The target was the Virulence-protein E N-terminal domain-containing protein from Eubacteriales.

Target sequence: MELKIAYGDSRLSKRWINKKTTFDELCERFKVTRRTTETVAEYKRFTKDRRDAAKDVGGYVLGHLKGGRRKKDTVESRSGITLDADHAGSNFIDTVEMLFPHKCVIYSTHSHTPEEPRLRMVIPLAREVSPDEYAAVSRLVAEVIGMDFFDDSTYEPERLMYWPSTPSDGEYIFKEIDGAILDPDAYLSKLSDWHDCSLWPTSSRQSEVIQRSIRQQQDPL

Starting minibinder sequence: NKERQQELEEEFAEKREKLFQEYEEAVKNAKSDEEEEKLYKKFIKKFRAARKEFVKQLKKVEQ

Computed backbone of the complex, before any changes:
Amino acid sequence: MELKIAYGDSRLSKRWINKKTTFDELCERFKVTRRTTETVAEYKRFTKDRRDAAKDVGGYVLGHLKGGRRKKDTVESRSGITLDADHAGSNFIDTVEMLFPHKCVIYSTHSHTPEEPRLRMVIPLAREVSPDEYAAVSRLVAEVIGMDFFDDSTYEPERLMYWPSTPSDGEYIFKEIDGAILDPDAYLSKLSDWHDCSLWPTSSRQSEVIQRSIRQQQDPL
Amino acid sequence: NKERQQELEEEFAEKREKLFQEYEEAVKNAKSDEEEEKLYKKFIKKFRAARKEFVKQLKKVEQ
Repeated sequence: MELKIAYGDSRLSKRWINKKTTFDELCERFKVTRRTTETVAEYKRFTKDRRDAAKDVGGYVLGHLKGGRRKKDTVESRSGITLDADHAGSNFIDTVEMLFPHKCVIYSTHSHTPEEPRLRMVIPLAREVSPDEYAAVSRLVAEVIGMDFFDDSTYEPERLMYWPSTPSDGEYIFKEIDGAILDPDAYLSKLSDWHDCSLWPTSSRQSEVIQRSIRQQQDPL
Repeated sequence: NKERQQELEEEFAEKREKLFQEYEEAVKNAKSDEEEEKLYKKFIKKFRAARKEFVKQLKKVEQ
């Protein structure tokens, strides 16, 4: 099965290159992590700018981009869902296997430790989706597994995903999970109107922020 | 083939629910963290076998 993908040399790239791949080719690439020179302990002591530079081994968007640019309005289509489980805990992979019947792969990201797991989930789609469809369907998928596992901004269609990288002494996890290829239409049909973003699921963290904002609007100082 | 895939997914979900209910009931009677962990490992093993069978049936539909 052919998947559209866009490559960039770094998070700062202004020249993203549209290509085609297969899920099998992606899985082969995800089996190998790039080991960087710093240890886990050293990485934790870096400033945010140094951490971003260390983990930036180049990246991808599982879809195609307009004009070689990665911006909110330049996503042409997505061919797969990418979800960052920054709040994975010890049970994430078991939870995916229990609740999620679709083909996917999971790999650990640069900040991952056994004590604080950080995992990325990659899910091929049976058809390409528009940026708006992506925003809805990716949240619906996350809801099946558990919204609170995932980074709240992971649903952005233009979101950069880094290729696997790991500190010199860090743990790397790669897990391929077989299953049915995810059909976006089956998920989108679960909403009465998937264009209505007020119907999209949110995390408990986002729900608390929204409730706090509503109270501030109702009782301004 | 979409109909058969959906049917297999529903069958898998039913098996999952049954296994989870069995696990929940067993855990109510667990007397230690060690016993609870053994019950969880047993449940996970049964669940992985069910998923393997689901995937096997799914591949027959995709051929």

All structures and effects on binding described here come from computation, and none was measured in an experiment.

The first design made the swap K59H in the binder's second helix, where K59 formed a salt bridge with target D178. The swap was predicted to be harmless, but it offered no gain and was not kept. H59 hydrogen-bonded to the same aspartate, so one polar contact probably stood in for the other.

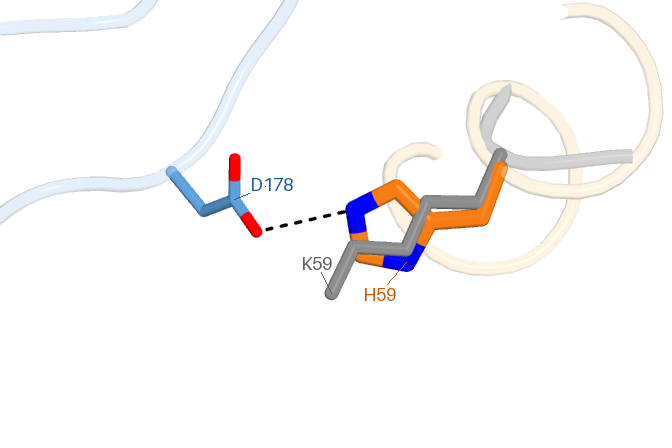
K59H beside target D178, with the old side chain in gray, the new one in orange and the target residue in blue. Each close-up shows one of several predicted models, with close polar atoms joined by dashes; the text goes by what most predictions agree on, which may be fewer bonds.

The next design combined E9H/F12M/Y40K. In the binder's first helix, E9 grazed target H102 and A180, and F12 rested on target P101; in the second, Y40 hydrogen-bonded to target D94 and lay against M98. Predicted affinity was far lower, and the binder could not be placed reliably. Removing aromatic rings from the interface may have been costly, although no single swap could be blamed.

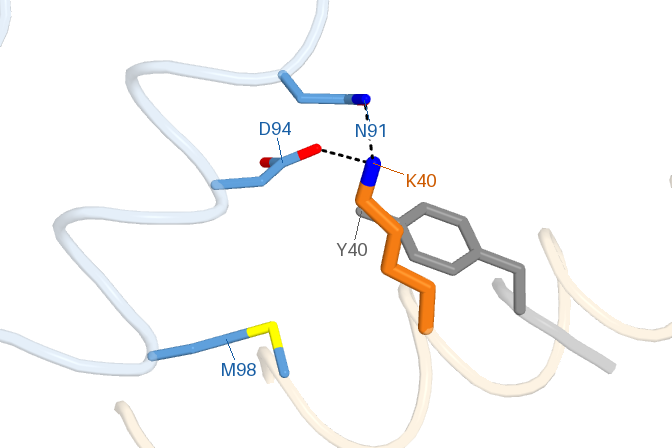
Y40K with target N91, D94 and M98.

L58M changed a second-helix leucine that sat against the target loop residues G179 and A180. This swap was expected to hurt, and the bound arrangement was too uncertain to assign new contacts. Branched leucine may fit this small-residue surface better than the more flexible methionine.

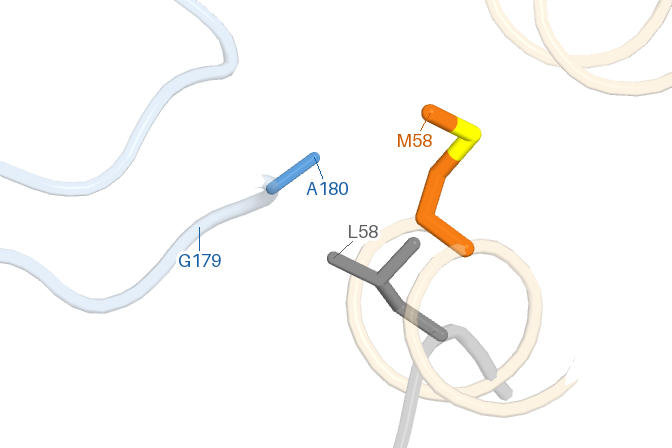
L58M with target G179 and A180.

F54Y added a hydroxyl to a second-helix ring that leaned on target P101. Predicted affinity was about the same, so the starting sequence remained the best design so far. Y54 preserved the proline contact and hydrogen-bonded to its backbone, a gain perhaps offset by the cost of taking the hydroxyl out of water.

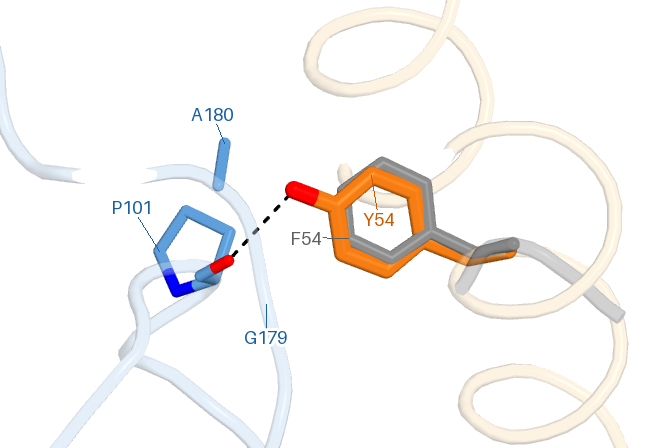
F54Y with target P101, G179 and A180.

Earlier in the same helix, I44M replaced an isoleucine in contact with target M98. The swap was predicted to be helpful and was carried forward. M44 touched D94 as well as M98, suggesting that its longer, unbranched side chain covered more of the target helix.

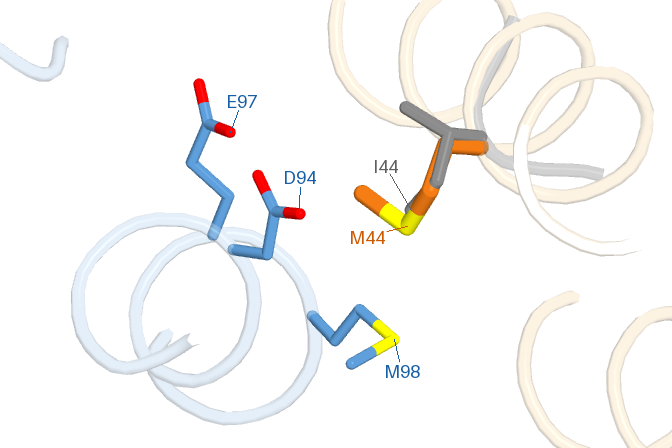
I44M with target D94, E97 and M98.

On that background came Q5M/M44Q/R51E. Binder Q5, in the first helix, touched target A180, while M44 touched target D94 and M98. Binder R51, in the second helix, lay against target P101 and hydrogen-bonded to the backbone of E97, F100 and D178. The combination was expected to reduce affinity greatly, and it yielded no dependable model of the complex. Glutamate cannot donate hydrogen bonds as arginine does, which made R51E a plausible cause, but the other swaps may have contributed.

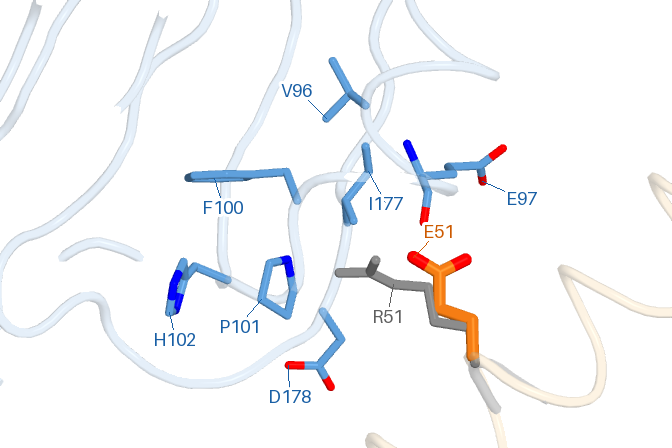
R51E, with the variant overlaid on the earlier design's pose, among target residues including E97, F100, P101 and D178.

F47I exchanged a second-helix aromatic ring, which rested against target M98, for a smaller branched side chain. Predicted affinity was much higher, and I44M/F47I became the best design so far. I47 still touched M98, while binder F12 lost contact with target P101 and binder M44 with target M98. The contacts alone did not explain the gain; isoleucine possibly let the helix settle more comfortably against the target.

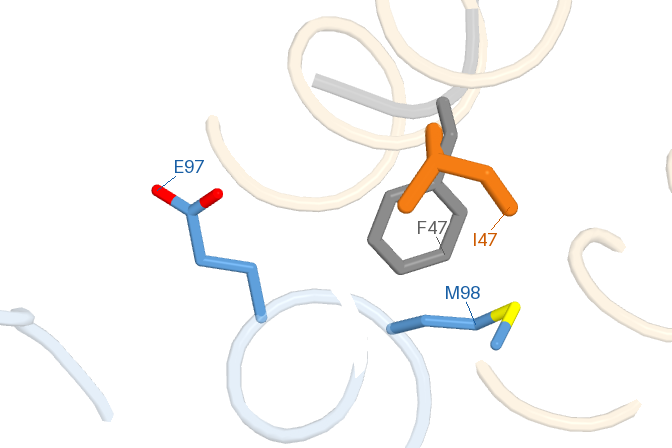
F47I with target E97 and M98.

K2R/I47V/R51F followed. Near the binder's N-terminus, K2 formed a salt bridge with target D183; I47 met target M98, and R51 retained its contacts with target P101 and the surrounding backbone. Together the swaps were predicted to be very harmful, leaving the binder's position uncertain. Phenylalanine could not have reproduced the arginine's hydrogen bonds, though its effect was not separable from those of the other swaps.

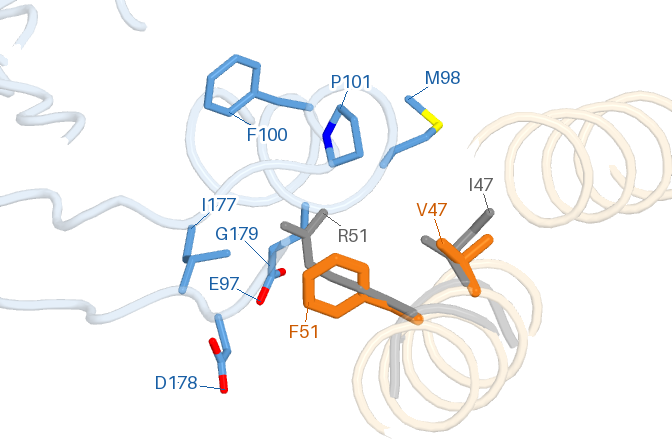
R51F and I47V, with the variant overlaid on the earlier design's pose, near target residues including E97, M98, P101 and D178.

V55Y enlarged a second-helix valine that sat against target D178. The swap was expected to reduce affinity. Y55 reached both D178 and G179, but the salt bridge from binder K59 to D178 disappeared, suggesting that the ring disturbed the fit along this target loop.

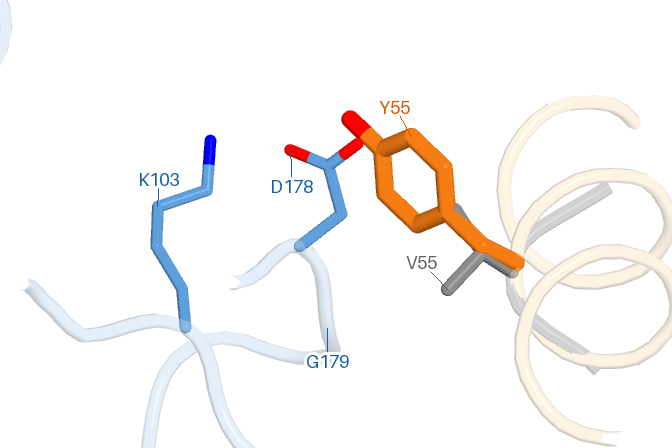
V55Y with target K103, D178 and G179.

I47A trimmed the binder isoleucine touching target M98 to a methyl group. Predicted affinity was far lower. A47 made no lasting contact with the target, although binder F12 regained its contact with target P101. Since isoleucine also outperformed phenylalanine, position 47 seemed to need a hydrophobic group long enough to reach M98 but less bulky than a ring.

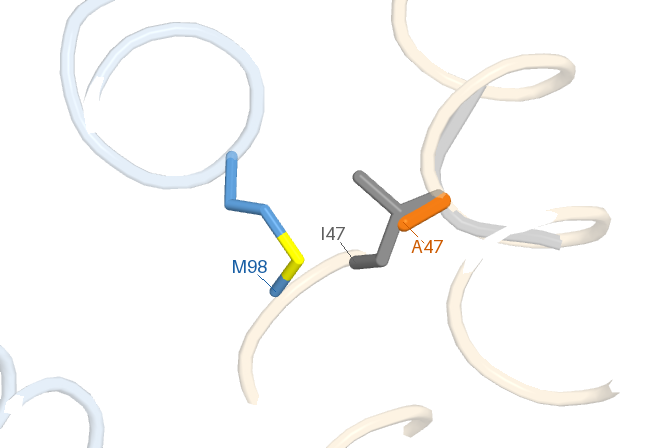
I47A near target M98, with the old binder overlaid on the new pose.

One helical turn away, F43E put an acid in place of another binder residue lying against target M98. This was predicted to be harmful. E43 did not engage the target consistently, and renewed contact between binder F12 and target P101 did not compensate. A carboxylate was probably a poor partner for the nonpolar methionine side chain.

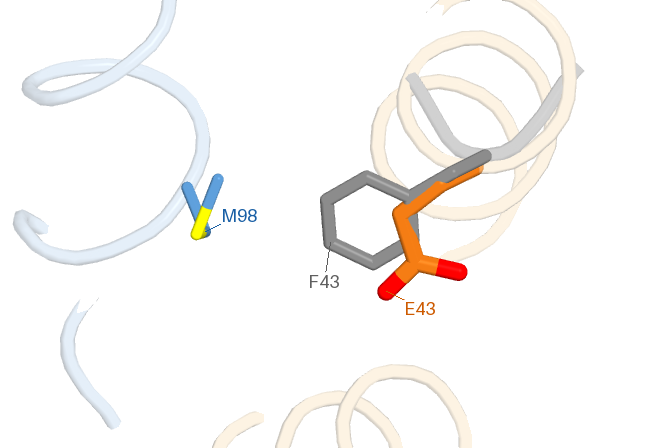
F43E with target M98.

F54Y was then tried on the I44M/F47I background, where binder F54 still rested on target P101. It was expected neither to help nor to hurt, and it was not retained. Y54 again kept the packing and added a hydrogen bond to the P101 backbone, which apparently brought little net benefit.

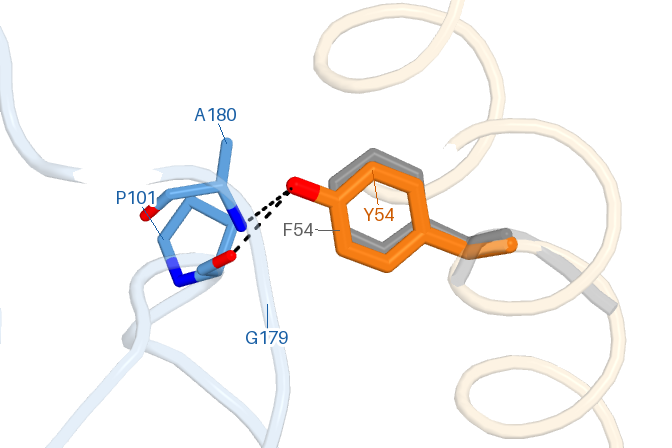
F54Y beside target P101, G179 and A180.

K59P placed a proline at the binder position that paired with target D178. Predicted affinity was essentially unchanged, and the lysine stayed. P59 had no persistent target contact, but hydrogen bonds appeared from binder Q5 and R51 to the backbone of target I181 and H102, respectively. These may have compensated, or the salt bridge may have mattered little. Proline usually disrupts helices, but was perhaps tolerated so near the chain's end.

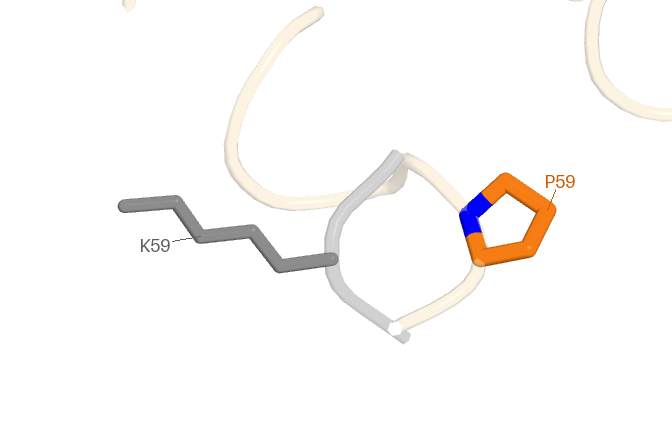
K59P, with the old binder overlaid on the new pose and no target residue near enough to draw.

F43D substituted a short acidic side chain for the binder ring next to target M98. The swap was expected to hurt. Like glutamate before it, D43 found no stable partner on the target, supporting the inference that this position contributed through nonpolar contact with the methionine.

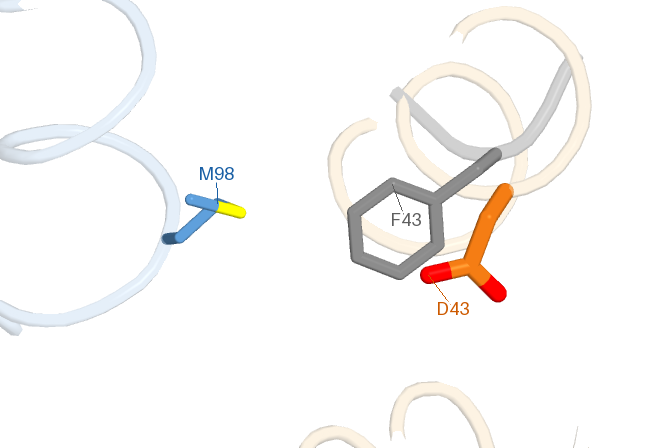
F43D with target M98.

V55F introduced a purely hydrophobic ring where binder V55 met target D178. It was expected to reduce affinity sharply. F55 touched D178 and G179, while binder L58 lost contact with G179 and binder K59 lost its salt bridge. Both aromatic swaps at position 55 therefore pointed to crowding. Loss of the salt bridge alone seemed an unlikely explanation, because K59P had been tolerated.

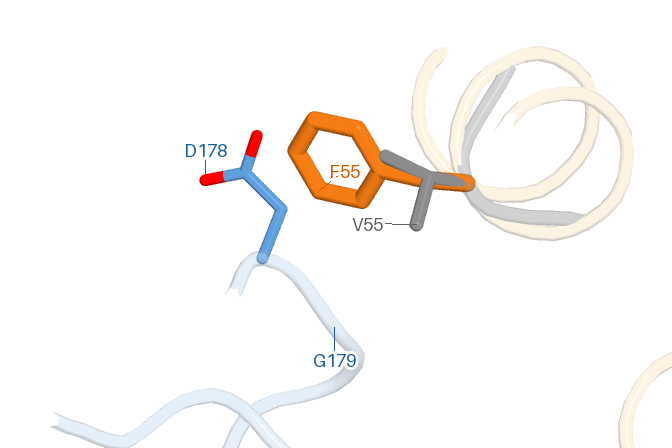
V55F with target D178 and G179.

The next design joined E9I/F54Y/K59H. In the best design so far, binder E9 and F54 both lay against target P101, and K59 paired with target D178. The combination was expected to enhance affinity, and all three swaps were carried forward. I9 rested on P101, Y54 packed against P101 and hydrogen-bonded to the backbone of target P101 and A180, and H59 hydrogen-bonded to D178. Binder Q5 no longer touched A180. Isoleucine plausibly suited the proline ring better than glutamate did, and the other swaps had each been neutral alone. However, E9I was never tested by itself, so the gain could only be assigned to the set.

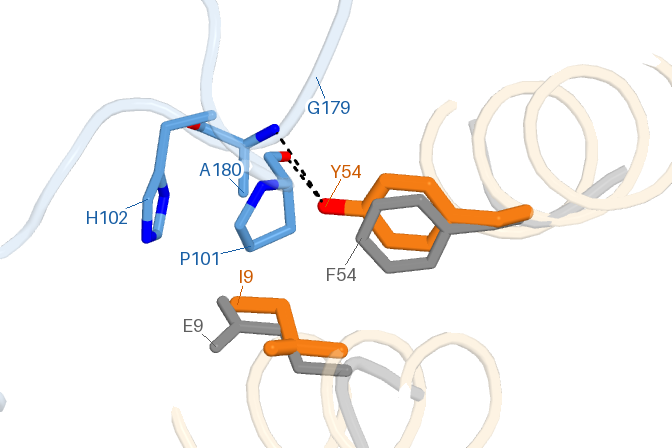
F54Y and E9I with target P101, H102, G179 and A180.

R16F/F43T/Y54W was built on that design. Binder R16, in the first helix, touched target M98 and L99 and hydrogen-bonded to the M98 backbone. F43 also touched M98, and Y54 engaged target P101 and A180. Predicted affinity was lower. F16 only brushed M98, T43 made no sustained contact, and W54 stayed on P101 without the tyrosine's hydrogen bonds. Binder I9 and Y40 gained packing against target A180 and D94, respectively, but binder K2 lost its salt bridge to D183 and R51 its packing on P101. Poorer coverage of M98 and the missing polar contacts may both have mattered.

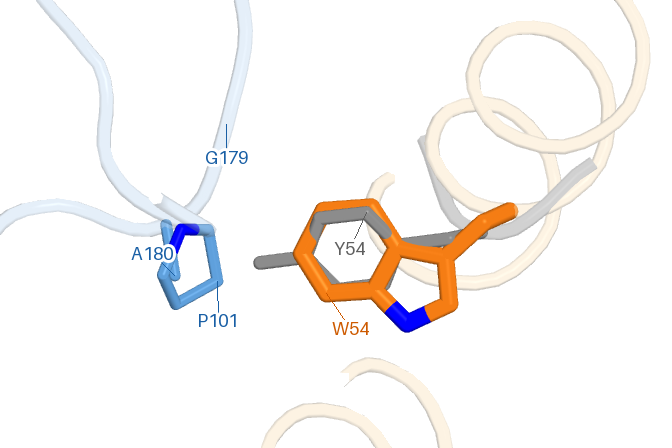
Y54W with target P101, G179 and A180.

R51E, made alone, reversed the charge of the binder arginine that lay on target P101 and hydrogen-bonded to the backbone of E97, F100 and D178. It was predicted to be severely harmful, and no trustworthy bound arrangement emerged. Glutamate presumably could not satisfy the backbone carbonyls and was repelled by the nearby acidic side chains. A need for arginine's hydrogen bonds would also fit both earlier combinations that removed it.

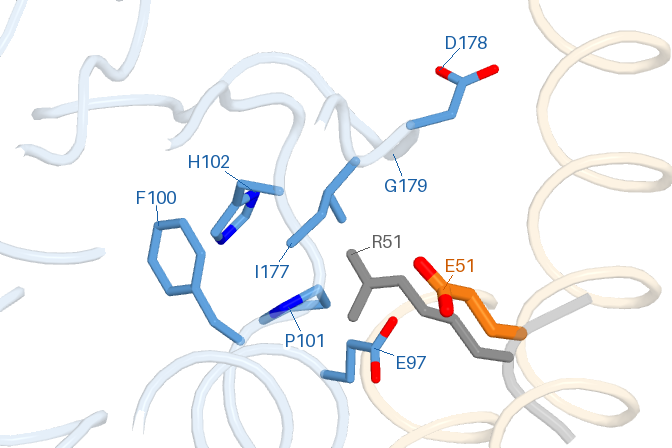
R51E among target residues including E97, F100, P101 and D178.

The best design overall carried E9I/I44M/F47I/F54Y/K59H. Its predicted affinity was much higher than that of the starting binder, and its interface was modelled with confidence.

Final sequence: NKERQQELIEEFAEKREKLFQEYEEAVKNAKSDEEEEKLYKKFMKKIRAARKEYVKQLHKVEQ

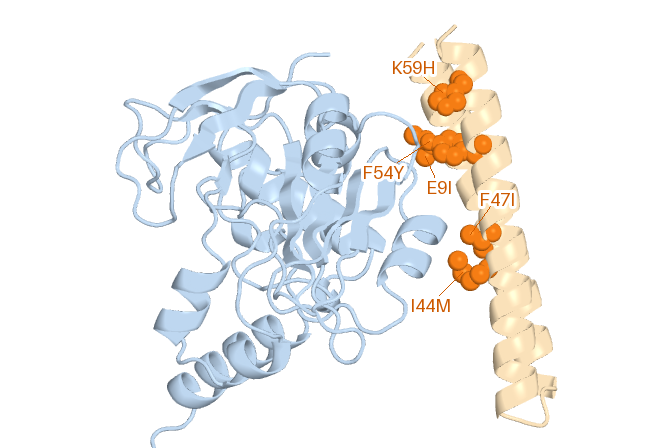
The whole final complex, with the target in pale blue, the binder in pale orange and the side chains that differ from the start as orange spheres.

Taken together, the predictions favored a binder that covered target M98 and P101 with nonpolar groups and offered hydrogen-bond donors to the surrounding backbone and acidic residues. The clearest preferences were for arginine at binder position 51, bonding to the target backbone, and a medium-sized hydrophobic residue, isoleucine, at 47 against M98. Phenylalanine was favored at 43 beside M98, methionine at 44 against target D94, and compact valine at 55 and leucine at 58 along the target's D178–A180 loop. Isoleucine at 9 and tyrosine at 54, both on P101, were favored as a set with histidine at 59, an otherwise tolerant position. Binder K2, R16 and Y40 supplied further polar contacts, as did R48 through salt bridges to target D94 and E97, but none was tested individually. The predictions argued against acidic residues at 43 or 51, aromatic rings at 55, methionine at 58, and a side chain as small as alanine or as large as phenylalanine at 47.